# Editing a nanobody against RecX

Target, regulatory protein RecX from Eubacteriales (possibly a single domain): MLITAIEPRRKSLSAVYIDGEFAMKLDTFTLMKEGIKAGVEIDDQQLKDIIDKSDAYRAKEKALYLIGYRDHSKKELSDKIRRTCSKEAAEQAADKMEELGLVNDENYAKRYAAQLLRSKHMAPRGIAYKLREKGIDRDLIDKIIDEMEFDTIGEIKVILEKKYPRYHEDEKINRRAAAYLQRMGYGYGDIKTAMNSNEEYY

Starting nanobody (VHH): EVQLVESGGGLVQPGGSLRLSCAASGGNLRFSPWGWFRQAPGKEREFVAAIHSALGIRAYADSVKGRFTISADNSKNTAYLQMNSLKPEDTAVYYCAKSDYDSLIDWGQGTLVTVSS

The site was mostly helical. Target F29, M32 and K33 met the binder's CDR2, framework and P33. Target Y57 through Y65, along with K96 and L102, faced the CDR loops, and the target's R10, K11 and S12 lay beside CDR3. Numbering is sequential along each chain and follows no antibody scheme.

All structures here are models, and every binding outcome was predicted from them, not measured.

## 1. P33V + A59L

Binder P33 in CDR1 rested on target F29, and A59 in CDR2 on target K33. Predicted affinity was about the same, so the starting design remained the running best. V33 kept the proline's contact and L59 spread across target F29, M32 and K33, but binder F37, A50 and I57 each lost a contact in that patch. The added bulk seems to have traded one contact for another.

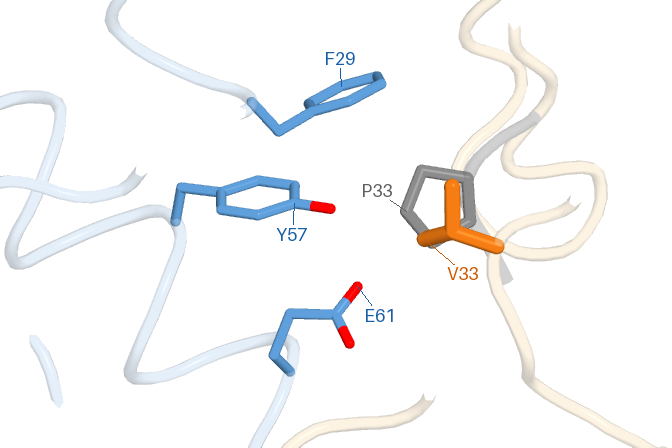
P33V beside target F29, Y57 and E61, with the old side chain gray, the new one orange and target residues blue. Each close-up shows one of several predicted models, with close polar atoms joined by dashes; the text counts only contacts that most of the models share.

## 2. L55G + S99L + D100N + S103T

In CDR2, L55 nestled among target Y57, K60, L64 and K96. In CDR3, D100 made a backbone hydrogen bond to target S12, which S99 and S103 only grazed. The variant was predicted to weaken binding sharply and could not be placed reliably. Removing the well-surrounded leucine side chain is a plausible cause, though the edits were not separated.

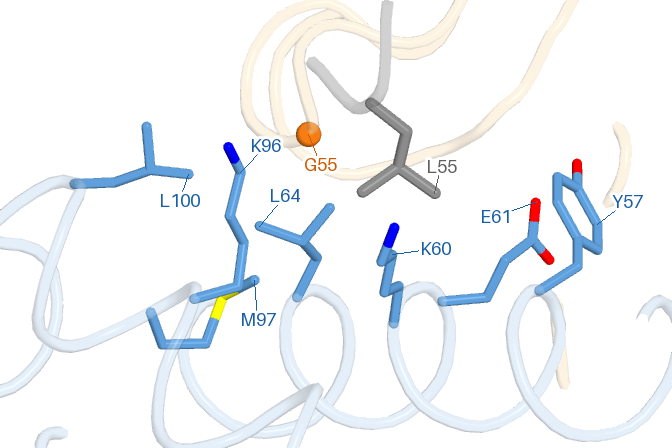
L55G with target Y57, K60, L64 and K96.

## 3. F31I + D100N + L104F

F31 in CDR1 lay against target L64 and L102, D100 bonded to target S12, and L104 in CDR3 brushed target R10. Predicted affinity was lower. N100 preserved the backbone bond and F104 leaned on R10, but I31 reached only L64. Losing the ring's reach to L102 may have contributed.

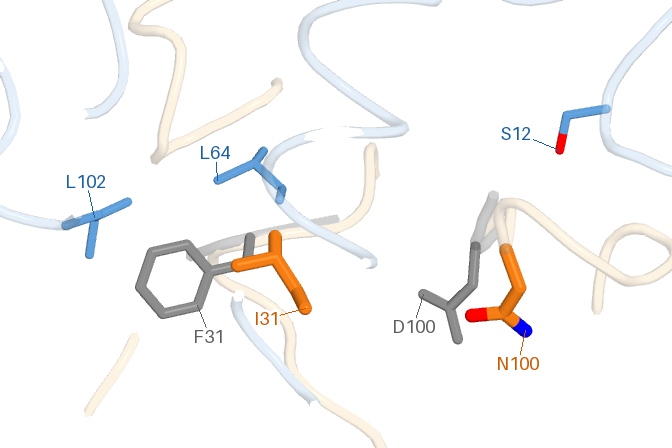
F31I and D100N with target S12, L64 and L102.

## 4. S103F + L104E

These CDR3 neighbours made only faint contact, S103 with target K11 and S12, and L104 with target R10. The modelled interface deteriorated severely, leaving no trustworthy arrangement to inspect. A phenyl ring may not fit where the small serine sat, although the glutamate could not be excluded here.

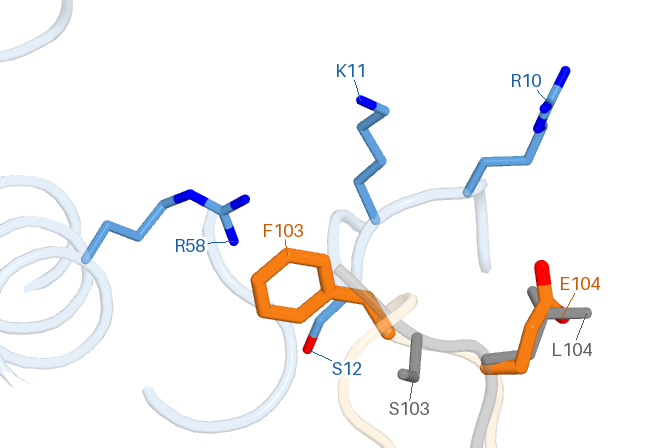
S103F and L104E with target R10, K11, S12 and R58.

## 5. F31L + H52N + A59Q

Binder F31 covered target L64 and L102, and A59 touched target K33. H52 in CDR2 lay against target Y57 and hydrogen-bonded to target E61. These edits were expected to reduce affinity greatly, and the binder's position became uncertain. Shrinking both F31 and H52 may have loosened the hold on the central helix.

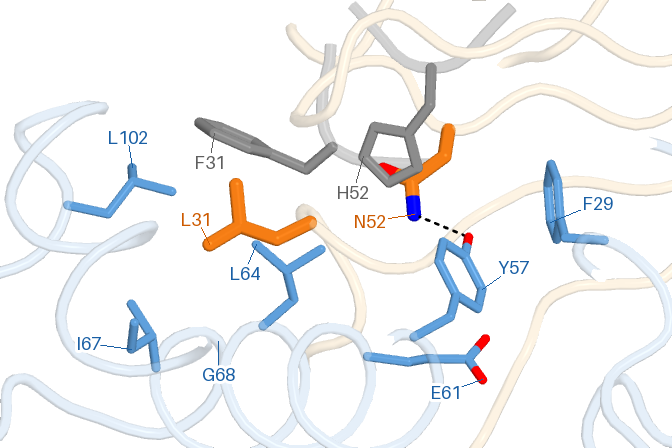
F31L and H52N with target Y57, E61, L64 and L102.

## 6. L55A + S103T

Binder L55 filled the space between target Y57, K60, L64 and K96, while S103 skimmed target K11 and S12. Predicted affinity was far lower, again without a dependable placement. Alanine, like glycine, would leave that space largely empty, but both truncations came with S103T, so neither isolated position 55.

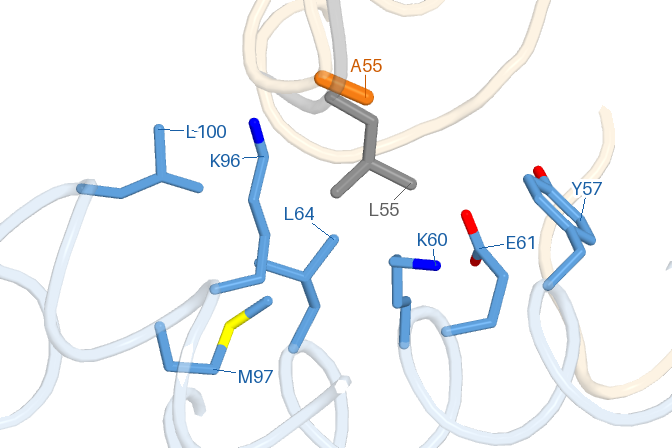
L55A, with the variant laid onto the earlier design's pose, beside target Y57, K60, L64 and K96.

## 7. D100N + L104E

Binder D100 bonded through its backbone to target S12, and L104 sat at the fringe of target R10. The pair was predicted to strengthen binding and became the running best. N100 kept the bond, while E104 made no lasting contact, so the contacts do not explain the gain. Glutamate may simply suit these basic surroundings better than leucine. The result also made S103F the likelier liability in variant 4.

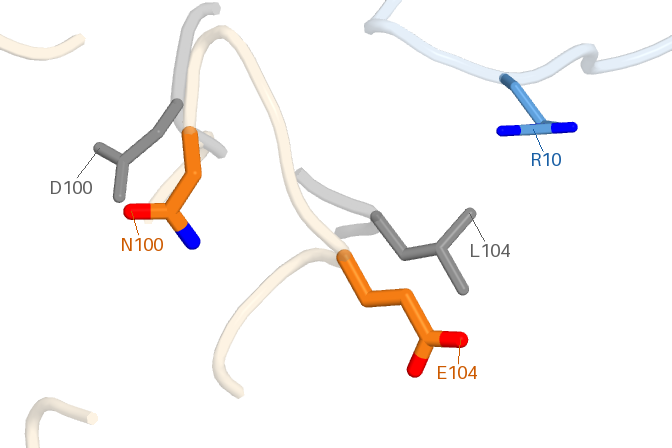
D100N and L104E with target R10.

## 8. F31L + P33T

In CDR1, F31 contacted target L64 and L102, and P33 contacted target F29. Predicted affinity fell steeply. L31 retained only L64, and T33 hardly reached F29. Among other shifts, binder D102 gained a salt bridge to target K11 but lost its hydrogen bond to target Y65, and binder N100 lost its bond to target S12. Poorer CDR1 packing may have unsettled CDR3 as well.

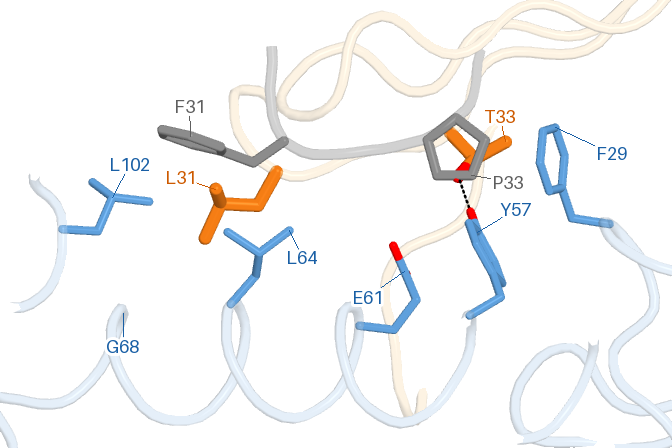
F31L and P33T with target F29, L64 and L102.

## 9. L55Y + Y101F

Binder L55 now sat against target Y57, K60 and K96, and Y101 in CDR3 against target E61, K62 and Y65. The variant was expected to reduce affinity drastically and yielded no credible complex. One edit added bulk and a hydroxyl to a mostly nonpolar contact, and the other removed a hydroxyl from polar surroundings. Either could have been responsible.

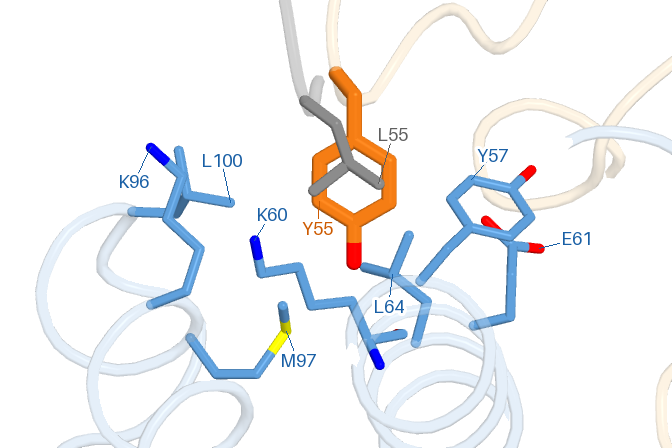
L55Y with target Y57, K60, L64 and K96.

## 10. F31E + A54M + L55F

Binder F31 lay on target L64 and L102, A54 in CDR2 grazed target L100, and L55 met target Y57, K60 and K96. The modelled interface was about as good as before, and the running best stood. E31 all but left the surface. However, M54 covered target L64, L100 and L102, F55 reached target Y57, K60, L64, M97 and L100, and binder E104 formed a salt bridge with target R10. CDR2 may have made up for the lost phenylalanine, and position 55 evidently could hold a ring.

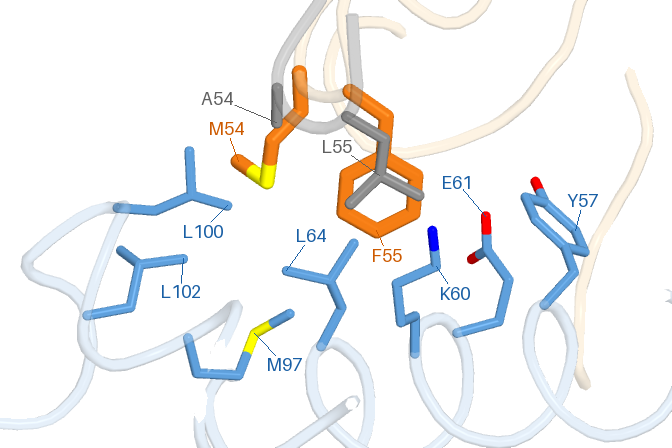
L55F and A54M with target Y57, L64, M97, L100 and L102.

## 11. P33A + A54V + D102G + E104D

Binder P33 touched target F29, A54 brushed target L100, and D102 lay against and hydrogen-bonded to target Y65. E104 had no steady partner. Predicted affinity was higher, and this variant became the running best.

D104 settled against target R10, forming a salt bridge with it and a hydrogen bond to the backbone of target K11. Binder S103 took over from N100 in backbone bonding to target S12, and binder I105 also met S12. V54 reached target L64, while A33 and G102 made little contact. Glycine's flexibility and the shorter acid may together have let CDR3 reseat.

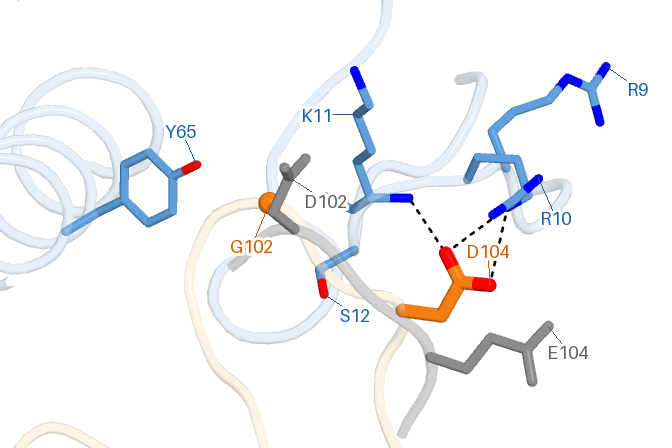
E104D and D102G with target R10, K11, S12 and Y65.

## 12. R30K + H52Q + I57L

R30 in CDR1 skimmed target G68. In CDR2, H52 now only hydrogen-bonded to target E61, and I57 touched only target Y57. The modelled interface improved, and all three edits were carried into the new running best. Q52 kept the E61 bond while resting on target F29 and Y57, and L57 spanned target F29, K33 and Y57. K30 stayed peripheral, and binder V54 lost target L64. Fuller coverage of the target's aromatic rings is the likeliest explanation.

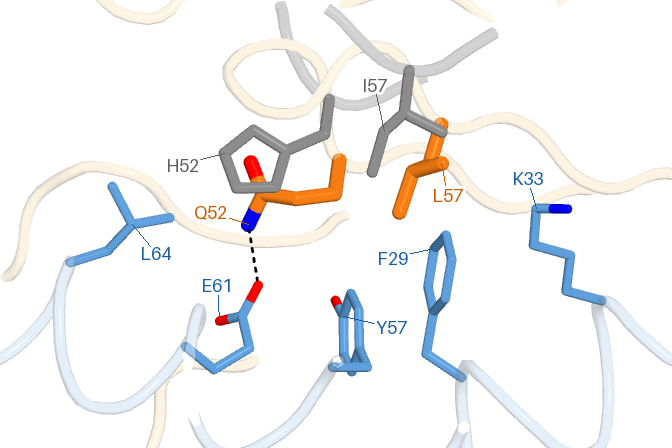
H52Q and I57L with target F29, K33, Y57 and E61.

## 13. S53A + R58T + G102D + S103T

In CDR2, S53 had no steady contact and R58 grazed target K33. In CDR3, G102 brushed target K11 and S103 bonded to target S12. Predicted affinity was essentially unchanged, and the running best was kept. T58 made a backbone hydrogen bond to K33, D102 leaned on K11, and T103 maintained bonding to S12. Binder Y101 gained a hydrogen bond to target T84, while I105 left S12. Glycine at binder position 102 thus appeared dispensable here, and the tolerated T103 pointed toward L55 truncation as the problem in variants 2 and 6.

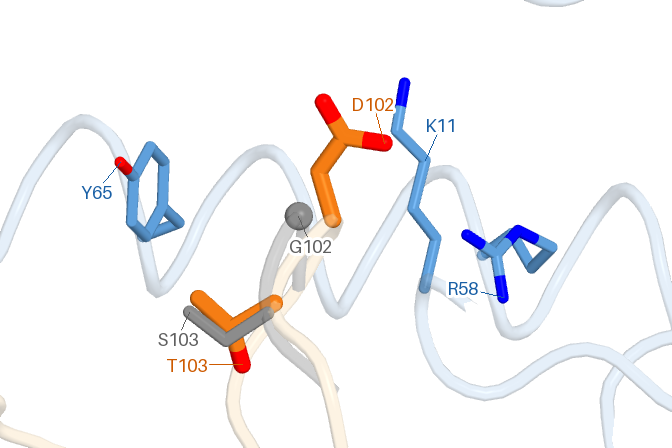
S103T and G102D with target K11, R58 and Y65.

## 14. L55I + S99T + D104L

Binder L55 contacted target Y57, K60 and L64, and S99 grazed target S12. D104 lay against target R10 and bonded to the backbone of target K11. The edits were predicted to weaken binding substantially. I55 lost L64, T99 remained marginal, and L104 still touched R10 but could not supply the hydrogen bond. Binder S103 also lost its bond to S12. Despite some new contacts elsewhere, CDR2 and CDR3 probably both loosened.

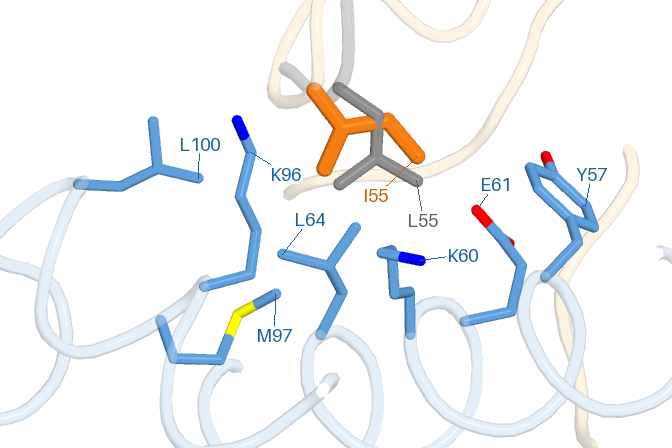
L55I with target Y57, K60 and L64.

## 15. K30Y + F31Y

Binder K30 lightly touched target G68, and F31 lay across target L64, G68 and L102. Predicted affinity held roughly level, leaving the running best in place. Y30 settled onto G68, while Y31 kept only L64. Since glycine leaves the helix surface open to a flat ring, Y30 may have offset what position 31 gave up.

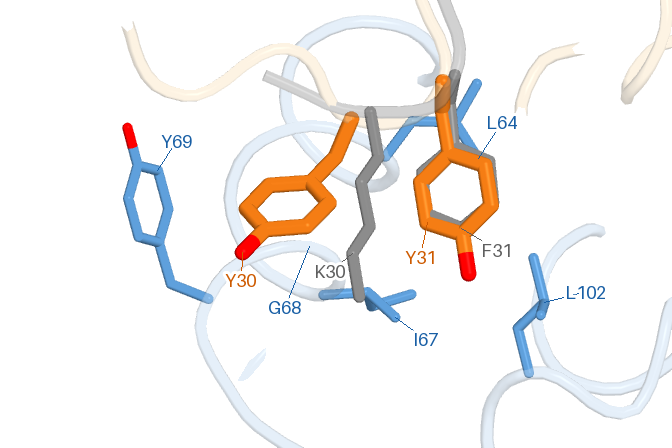
F31Y and K30Y with target L64, G68 and L102.

## 16. K30R + Q52N + L57I + R58T

Binder Q52 rested on target F29 and Y57 and bonded to target E61, while L57 spanned target F29, K33 and Y57. Binder K30 and R58 grazed target G68 and K33, respectively. This variant was expected to reduce affinity. R30 moved closer to G68, T58 stayed marginal, and I57 kept the leucine's partners. N52 hydrogen-bonded to Y57 and E61 but lost the packing, and binder L29 and I105 slipped off target Y65 and S12. Asparagine may be too short to both bond and fill the space.

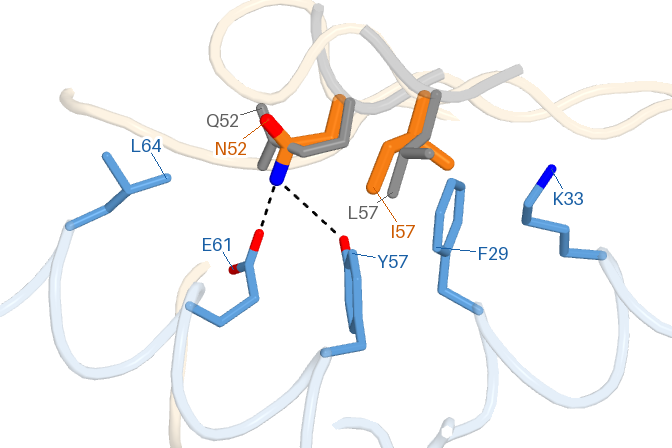
Q52N and L57I with target F29, K33, Y57 and E61.

## 17. S99G + G102P + S103N + D104S

In CDR3, S99 and G102 skimmed target S12 and K11, S103 bonded to target S12, and D104 engaged target R10 and the K11 backbone. The modelled interface deteriorated. G99 stayed marginal and P102 met target Y65, but N103 and S104 made only glancing contacts, and binder I105 left S12. Losing the loop's hydrogen bonds and negative charge probably outweighed the proline contact.

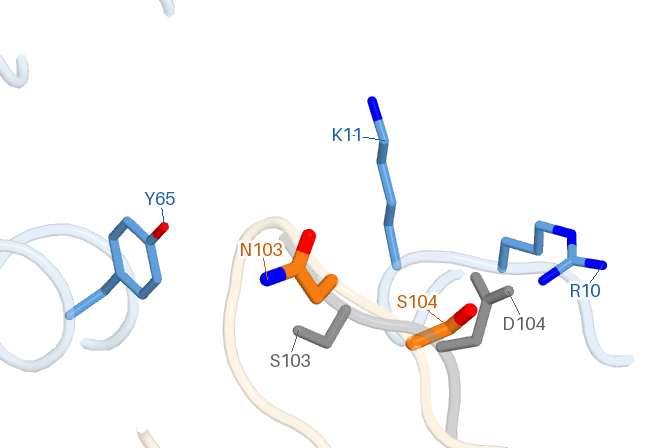
D104S and S103N with target R10, K11 and Y65.

## What this target wants from a binder

The best design overall was variant 12: EVQLVESGGGLVQPGGSLRLSCAASGGNLKFSAWGWFRQAPGKEREFVAAIQSVLGLRAYADSVKGRFTISADNSKNTAYLQMNSLKPEDTAVYYCAKSNYGSDIDWGQGTLVTVSS

It differed from the start by R30K + P33A + H52Q + A54V + I57L + D100N + D102G + L104D. Its predicted affinity was far higher, and its interface was modelled with confidence.

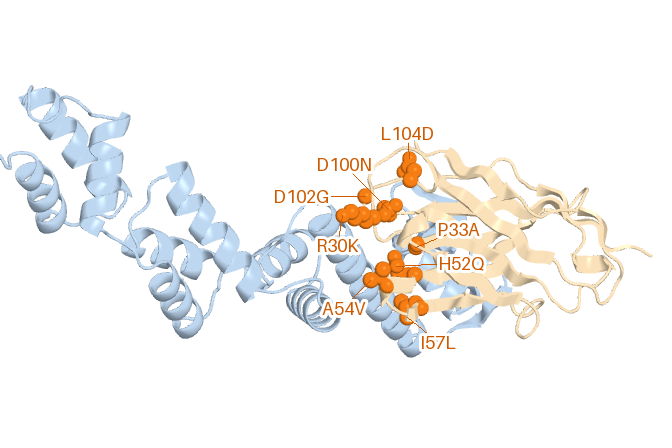
The whole final complex, with the target pale blue, the binder pale orange and side chains that differ from the start as orange spheres.

The predictions favor nonpolar coverage of the target's helices, though edits always came in groups, so single-position preferences are inferences. Binder position 55 suits leucine, or possibly phenylalanine, against target Y57, K60 and L64. Position 31 suits phenylalanine over target L64 and L102, with replacements breaking even only when nearby residues added contact. Position 52 suits glutamine, long enough to rest on target F29 and Y57 while bonding to E61. Binder L57, A50, A59 and framework F37 and F47 cover target F29, M32 and K33, and binder Y101 and L29 meet target Y65.

Along target R10, K11 and S12, the predictions favor a small hydroxyl residue at binder position 103 and aspartate at 104. They argue against bulk at 103, removing the acid at 104, shortening 52 to asparagine, leucine or isoleucine at 31, and glycine, alanine or isoleucine at 55. The variant combining L55Y + Y101F also fared poorly, so the predictions favor leaving that pair as it is.